A nanobody against ureidoglycolate lyase

The target is ureidoglycolate lyase from Gammaproteobacteria, an enzyme of purine breakdown. The site spans several strands and their neighboring loops, mixing aromatic and aliphatic side chains with polar and acidic ones.

Target sequence: MEGENGAVGLSIFHNLLPTLMPFKIEMLERHPLGSQSFVPLARQKILIVVALPLDQQHPHEQQISAFISNGQQSIIYHQGVWHHPLITLEANSDFLVIDRIGEGQNCDIYMLSQPVLVVEPCV

Starting nanobody: QVQLVESGGALVQPGGSLRLSCAASGFTLRSAHVRWYRQAPGKEREWVAGMYPGTGSTSYEDSVKGRFTISRDDARNTVYLQMNSLKPEDTAVYYCNVFLSQNYWGQGTQVTVSS

Backbone model:
Amino acid sequence: MEGENGAVGLSIFHNLLPTLMPFKIEMLERHPLGSQSFVPLARQKILIVVALPLDQQHPHEQQISAFISNGQQSIIYHQGVWHHPLITLEANSDFLVIDRIGEGQNCDIYMLSQPVLVVEPCV
Amino acid sequence: QVQLVESGGALVQPGGSLRLSCAASGFTLRSAHVRWYRQAPGKEREWVAGMYPGTGSTSYEDSVKGRFTISRDDARNTVYLQMNSLKPEDTAVYYCNVFLSQNYWGQGTQVTVSS
């Protein structure tokens, strides 16, 4: 955890309904002052969307990647990684969220110039 | 059923204050990352402020920092945006947003800052 007066926050993310595919990604966020972890409480699957940086201030919109977790491991976004907010793929999903709380700008938002469509992966 | 309903938009003088409300139903605001966005005519929608789940850490876009305050009333399941020292540049439709299974948006509330 970085920045003045930063502390570890614990919270529960609960989502009743799954996100259906195809799903349109319209924005990305990052947390410049600390990492963010998501721990599945019942092996729930998520869609992970990340982007490589274009420069110090912007994600590379042509370098967006999507992955599906199988629910057996926790996910950590390292400090400053551009990502989409948690996308749950199963009903009644519960995740322990571990991230920074405290003063300072810890959420940057980037609106994509064109939305990106995520489709179901091929079997 | 997830719903977000904004209210409180009005015409105000420069330098004035206004408090917007976003009433949420169908989910618990304390468990979600809630955001305010705004969109001025002819411009792209821009993020204004956000509140993290749980203890409610806040963040702000630079141009509103120190003038706007986001807060949450967990008992009423409502998030607020207190806007002080309003400028003509703050004129926009203000939207409440949350991402859960999909993006949920309110209908927006118009804020106009003009003499």

All structures here are modelled, and every effect on binding is predicted from those models rather than measured. Residues are numbered sequentially along each chain, not by an antibody scheme.

At the start, the binder's CDR3 sets F99 against target F23, H84 and I87, while the backbones of its L100 and S101 hydrogen bond to target N15 and T19. In CDR2, Y52 lies against target H31 and C107. Binder R35 forms a salt bridge with target E29, and framework residues Y37 and W47 cover target M111 and I109. Each variant alters the parent sequence, meaning the best binder so far.

The first variant combines S to Q at position 31 with P to R at position 53, and it is predicted to bind better. In CDR2, the proline only grazes target S11, whereas arginine hydrogen bonds to it, rests on V97 and forms a salt bridge with target D99. Binder residue 31, in CDR1, stays marginal, and binder Y52 trades its hydrogen bond to target H31 for one to target D99. The new charge pair may contribute, but neither replacement is tested alone. Both are carried forward.

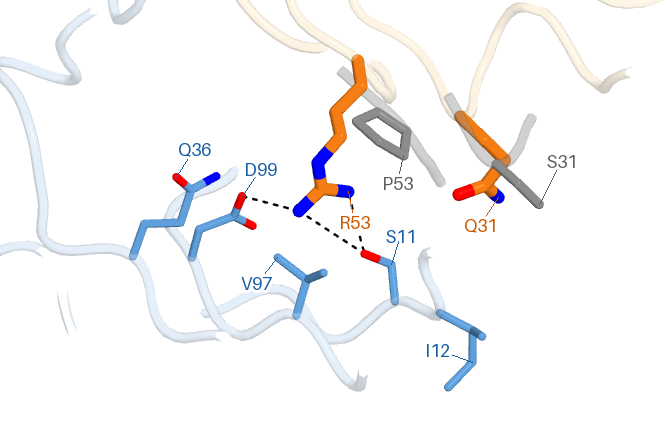
S to Q at position 31 and P to R at position 53, with old side chains gray, new ones orange, and target S11, I12, V97 and D99 blue. The close-ups each come from a single predicted structure, whose polar contacts are dashed; the text goes by what most predictions agree on, which may be fewer bonds.

With F to L at position 99, computed binding goes down sharply. The phenylalanine nestles among target F23, H84, P85 and I87, and the leucine variant cannot be placed reliably on the target. Leucine is still hydrophobic, so this patch may need the broad face of a ring.

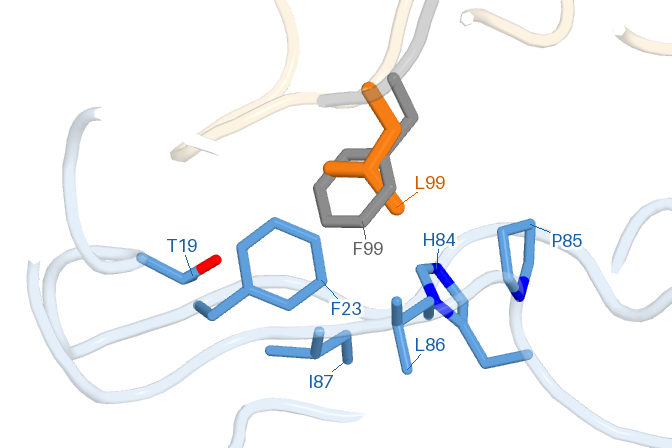
F to L at position 99, with target F23, H84, P85 and I87.

R to Y at position 53 leaves predicted binding about the same. Tyrosine gives up the hydrogen bond to target S11 and the salt bridge to target D99, but keeps V97 and adds contact with F13. Aromatic packing seems to offset the lost polar contacts here. The parent sequence keeps arginine.

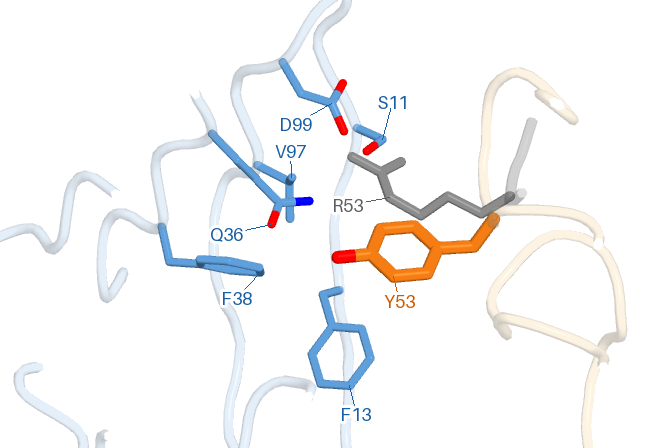
R to Y at position 53, with target S11, F13, V97 and D99.

S to V at position 59 is expected to hurt. This CDR2 serine touches target Q105 and hydrogen bonds to the backbone of C107. Valine leans on C107 but has no hydroxyl, which suggests that nonpolar contact is a poor substitute beside this target loop.

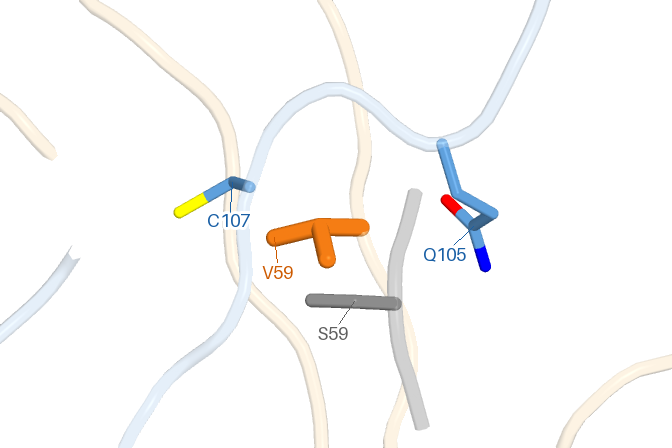
S to V at position 59, beside target Q105 and C107.

The variant with F to K at position 99 is far inferior by the score. It yields no dependable structure to compare with the ring's fit against target F23, H84, P85 and I87. Presumably a flexible, charged side chain is costly to bury in such a largely nonpolar patch.

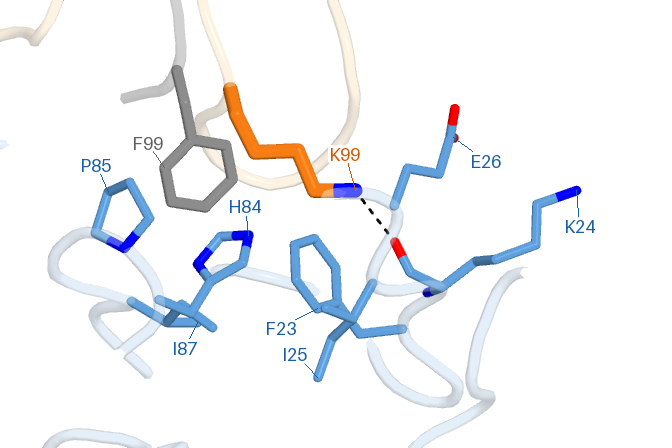
F to K at position 99, with target F23, E26, H84 and I87.

F to I at position 99 is predicted to destabilize the complex greatly. No convincing arrangement replaces the original packing around target F23 and P85. Like leucine, isoleucine is greasy but not flat, again hinting that hydrophobicity alone is insufficient.

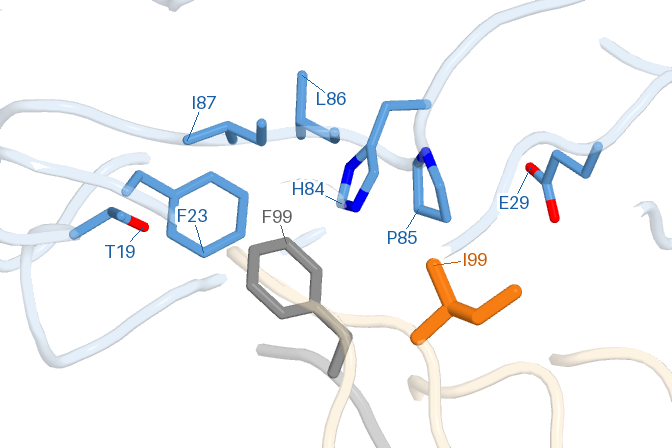
F to I at position 99, near target F23, H84, P85 and I87.

F to T at position 99 is predicted to bind far worse. Threonine is short and partly polar, and probably cannot span the space the ring fills between target F23 and the H84 to I87 loop. Its own contacts are too uncertain to describe.

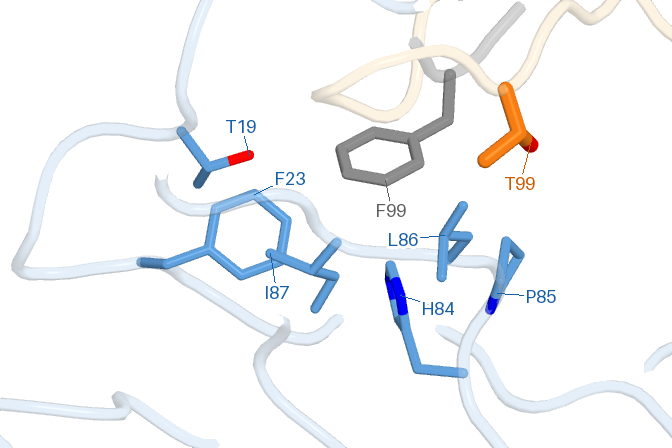
F to T at position 99, with target F23 and H84 through I87.

Pairing S to K at position 101 with Y to F at position 104 sends computed binding steeply down. In the parent sequence's CDR3, S101 rests on target L17 and bonds through its backbone to T19, while Y104 just brushes target L17. The variant has no trustworthy placement, so the effects of the added charge and the lost hydroxyls cannot be separated.

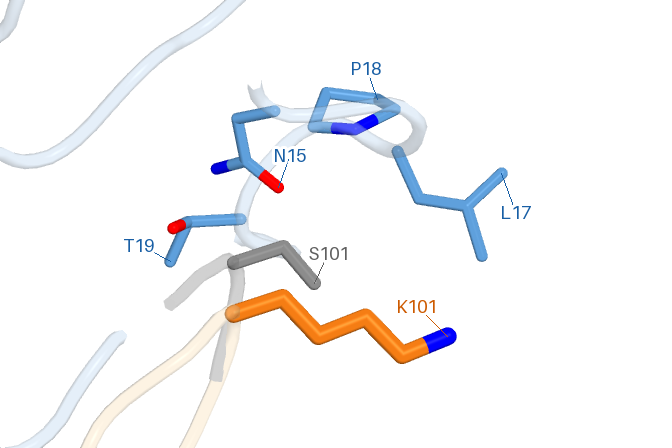
S to K at position 101, with target N15, L17, P18 and T19.

H to D at position 33, together with R to P at position 53, is expected to hurt badly. Proline removes the arginine's links to target S11, V97 and D99, and aspartate puts a negative charge where the CDR1 histidine skims target E29 and H31. Lost contacts and charge repulsion are both plausible causes, but the modelled complex is unreliable and neither can be singled out.

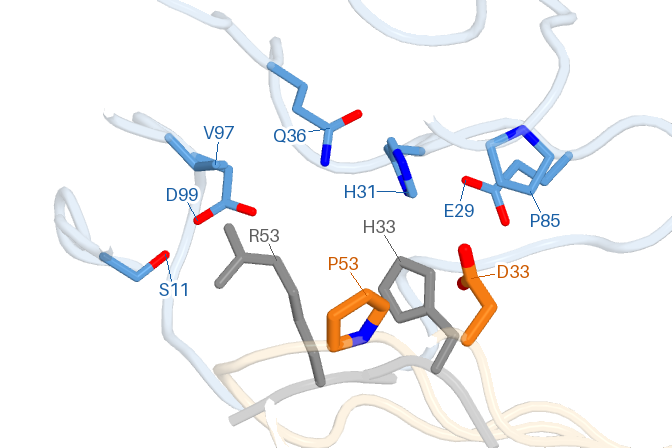
H to D at position 33 and R to P at position 53, with target S11, E29, H31 and D99.

A variant carrying S to R at position 101 and Y to S at position 104 is inferior by the score. Arginine retains the contacts with target L17 and T19 and reaches P18, while the new serine makes no lasting contact. Over in CDR2, binder Y52 and R53 both lose their bonds to target D99. That distant cost may outweigh the extra packing, though either replacement could cause it.

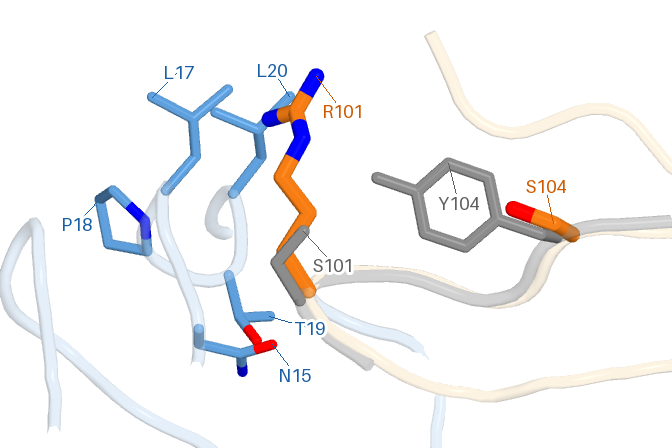
S to R at position 101 and Y to S at position 104, with target L17, P18 and T19.

After T to Y at position 58, computed binding is essentially unchanged. Threonine hardly meets target Q105, whereas tyrosine lies along target E103 and G104, with main-chain hydrogen bonds to G104 and N106. Meanwhile binder L100 loses its backbone bond to target N15. The added contact with this glycine-rich, possibly mobile loop brings no net gain, and threonine stays.

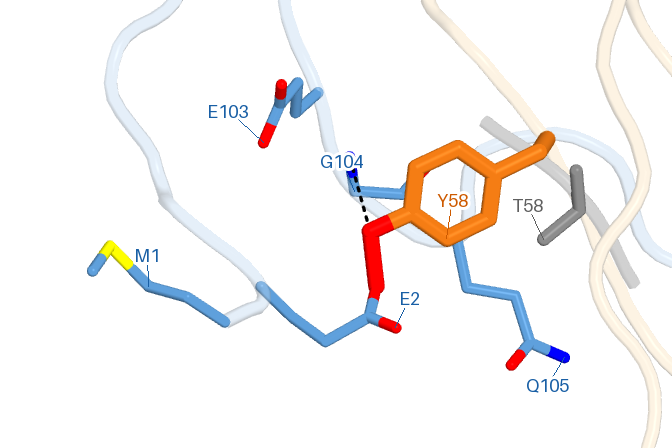
T to Y at position 58, with target E103, G104 and Q105.

L to A at position 100 is predicted to bind far better. Locally there is less contact: the leucine's backbone hydrogen bonds to target N15, while alanine only skirts N15 and L17. Elsewhere, binder Q31 gains hydrogen bonds to the target backbone at I12 and H14, and binder H33 settles on target P85. The salt bridge to target E29 goes, as do the hydrogen bonds from binder Y52 to target D99 and binder R53 to target S11. A reasonable inference is that the smaller side chain lets the nanobody reseat more comfortably. Alanine joins the parent sequence.

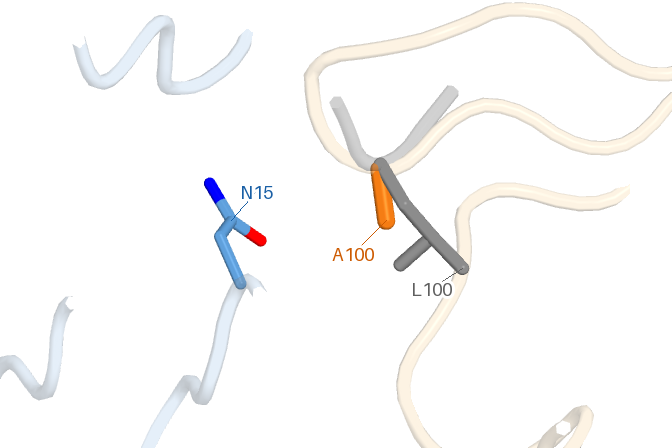
L to A at position 100, beside target N15.

S to G at position 101 is predicted to destabilize the complex severely. In the new parent sequence, this serine hydrogen bonds to target N15, T19 and T88. Glycine manages only backbone bonds to N15 and T19, and binder Q31 loses its hold on the target backbone. The small hydroxyl appears to fasten CDR3 into this polar niche, and glycine's flexibility may add to the cost.

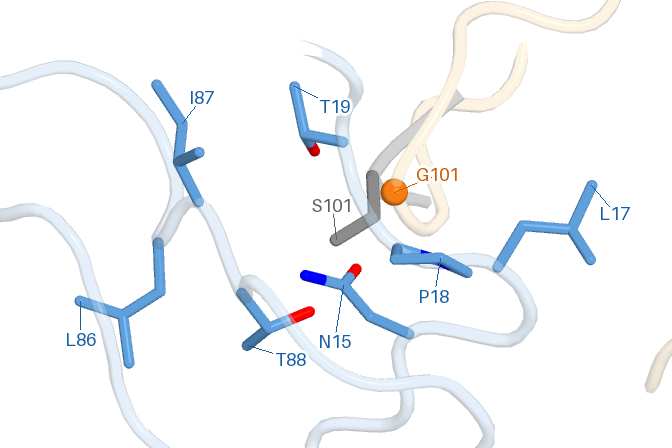
S to G at position 101, with target N15, T19 and T88.

Computed binding goes down with A to P at position 100. Alanine's light touch gives way to a backbone bond to target N15, and the salt bridge to E29 returns, but binder Q31 loses its bonds to target I12 and H14. This resembles the arrangement with leucine, as though proline's rigid ring also prevents the seating that alanine allows.

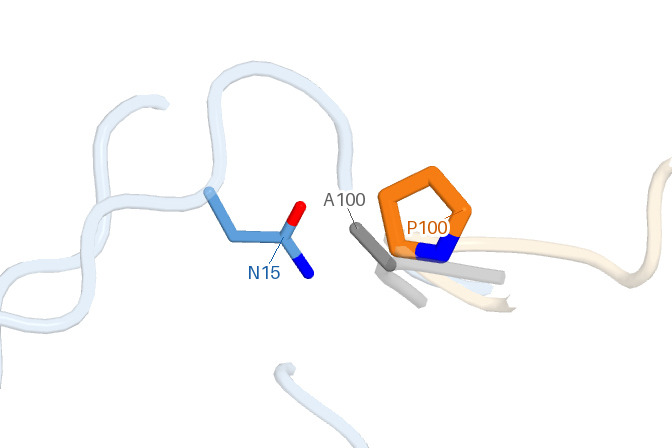
A to P at position 100, beside target N15.

R to Y at position 53, now made alongside binder A100, is far inferior by the score. The arginine has a different job in this setting, lying on target F13 and hydrogen bonding to N15 and the backbone of H14. Tyrosine packs against F13 and V97 but supplies neither bond. That changed role probably explains why a previously neutral replacement is now so costly.

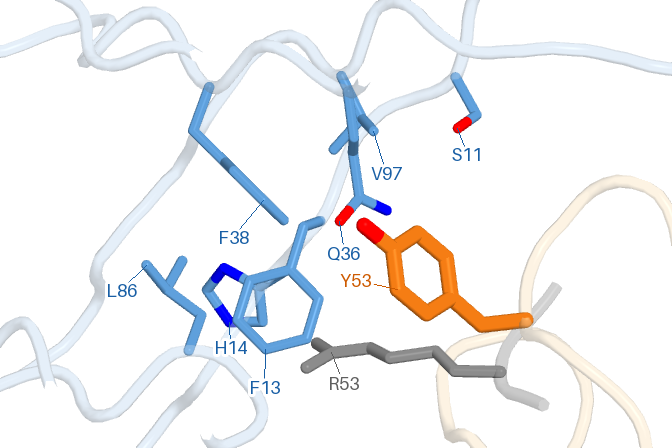
R to Y at position 53, with target F13, H14 and V97.

Repeating S to V at position 59 in this parent sequence is expected to hurt a great deal. Serine is only lightly in touch with target C107 and I109, and valine with C107, so local contacts do not explain the drop. The effect may be indirect, since binder Q31 and R53 lose bonds to the target backbone and binder Y52 leaves target F13.

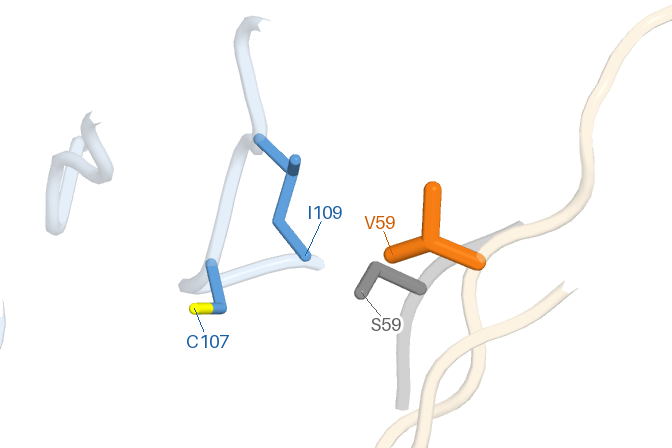
S to V at position 59, with target C107 and I109.

F to Y at position 99 is predicted to stabilize the complex. The ring stays against target F23, H84 and P85, and now also contacts L86 and hydrogen bonds to its backbone. Binder Y52 gains hydrogen bonds to target E29 and H31, although CDR1 loses its bonds to target I12 and H14 and its contact with P85. Tyrosine seems to preserve the aromatic fit while giving its hydroxyl a ready partner. It is carried forward.

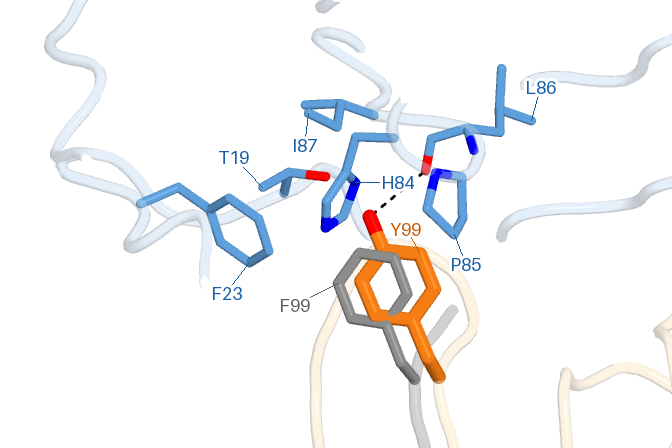
F to Y at position 99, with target F23, H84, P85 and L86.

With Y to W at position 99, the nanobody is predicted to bind much worse. Tryptophan touches the same target residues and I87 too, but lacks the bond to the L86 backbone. Binder Y52 also loses its bonds to target E29 and H31. The larger ring may push the binder out of register, so being aromatic is apparently not enough.

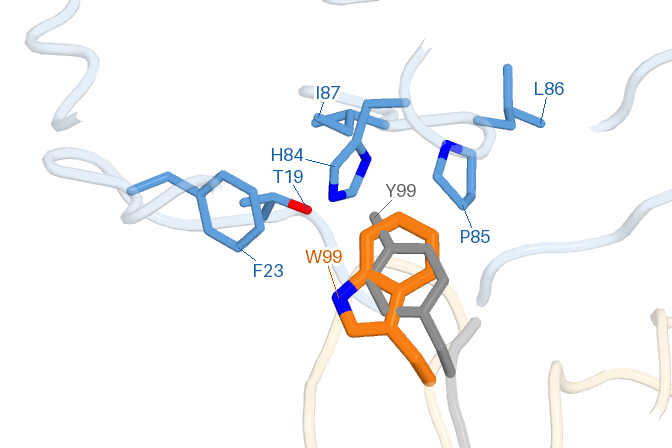
Y to W at position 99, with target F23, H84, L86 and I87.

The best design overall carries S to Q at position 31, P to R at position 53, F to Y at position 99 and L to A at position 100. It is predicted to bind far better than the starting nanobody, and its interface is modelled with confidence.

Final sequence: QVQLVESGGALVQPGGSLRLSCAASGFTLRQAHVRWYRQAPGKEREWVAGMYRGTGSTSYEDSVKGRFTISRDDARNTVYLQMNSLKPEDTAVYYCNVYASQNYWGQGTQVTVSS

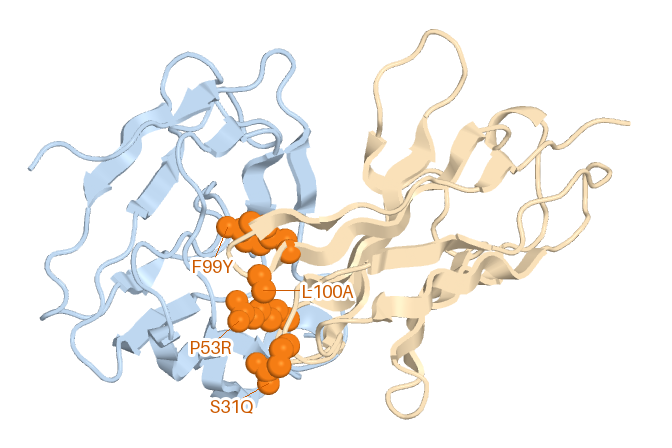
The whole final complex, with the target pale blue, the binder pale orange and side chains that differ from the start as orange spheres.

For this target, the predictions favor a closely fitted CDR3. Binder position 99 does best with a single aromatic ring against target F23, H84 and P85, preferably tyrosine, which also bonds to the L86 backbone. Position 100 favors a small alanine, and position 101 a serine that hydrogen bonds to target N15 and T88. In CDR2, they favor arginine at 53, combining packing on target F13 with bonds to H14 and N15, and a small, polar serine at 59 beside target Q105 and C107. Binder Y52 bonds to target E29, H31 and Q36, binder Q102 meets target L17, P18 and L20, and framework Y37 and W47 cover target M111 and I109, though alternatives at these positions are untested. The separate value of binder Q31 is unknown.

The predictions argue against aliphatic, small polar, charged or oversized residues at binder position 99, leucine or proline at 100, glycine at 101, valine at 59, and tyrosine at 53 once alanine occupies 100. Long basic side chains at 101 and aspartate at 33 are also suspect, but appear only in paired replacements.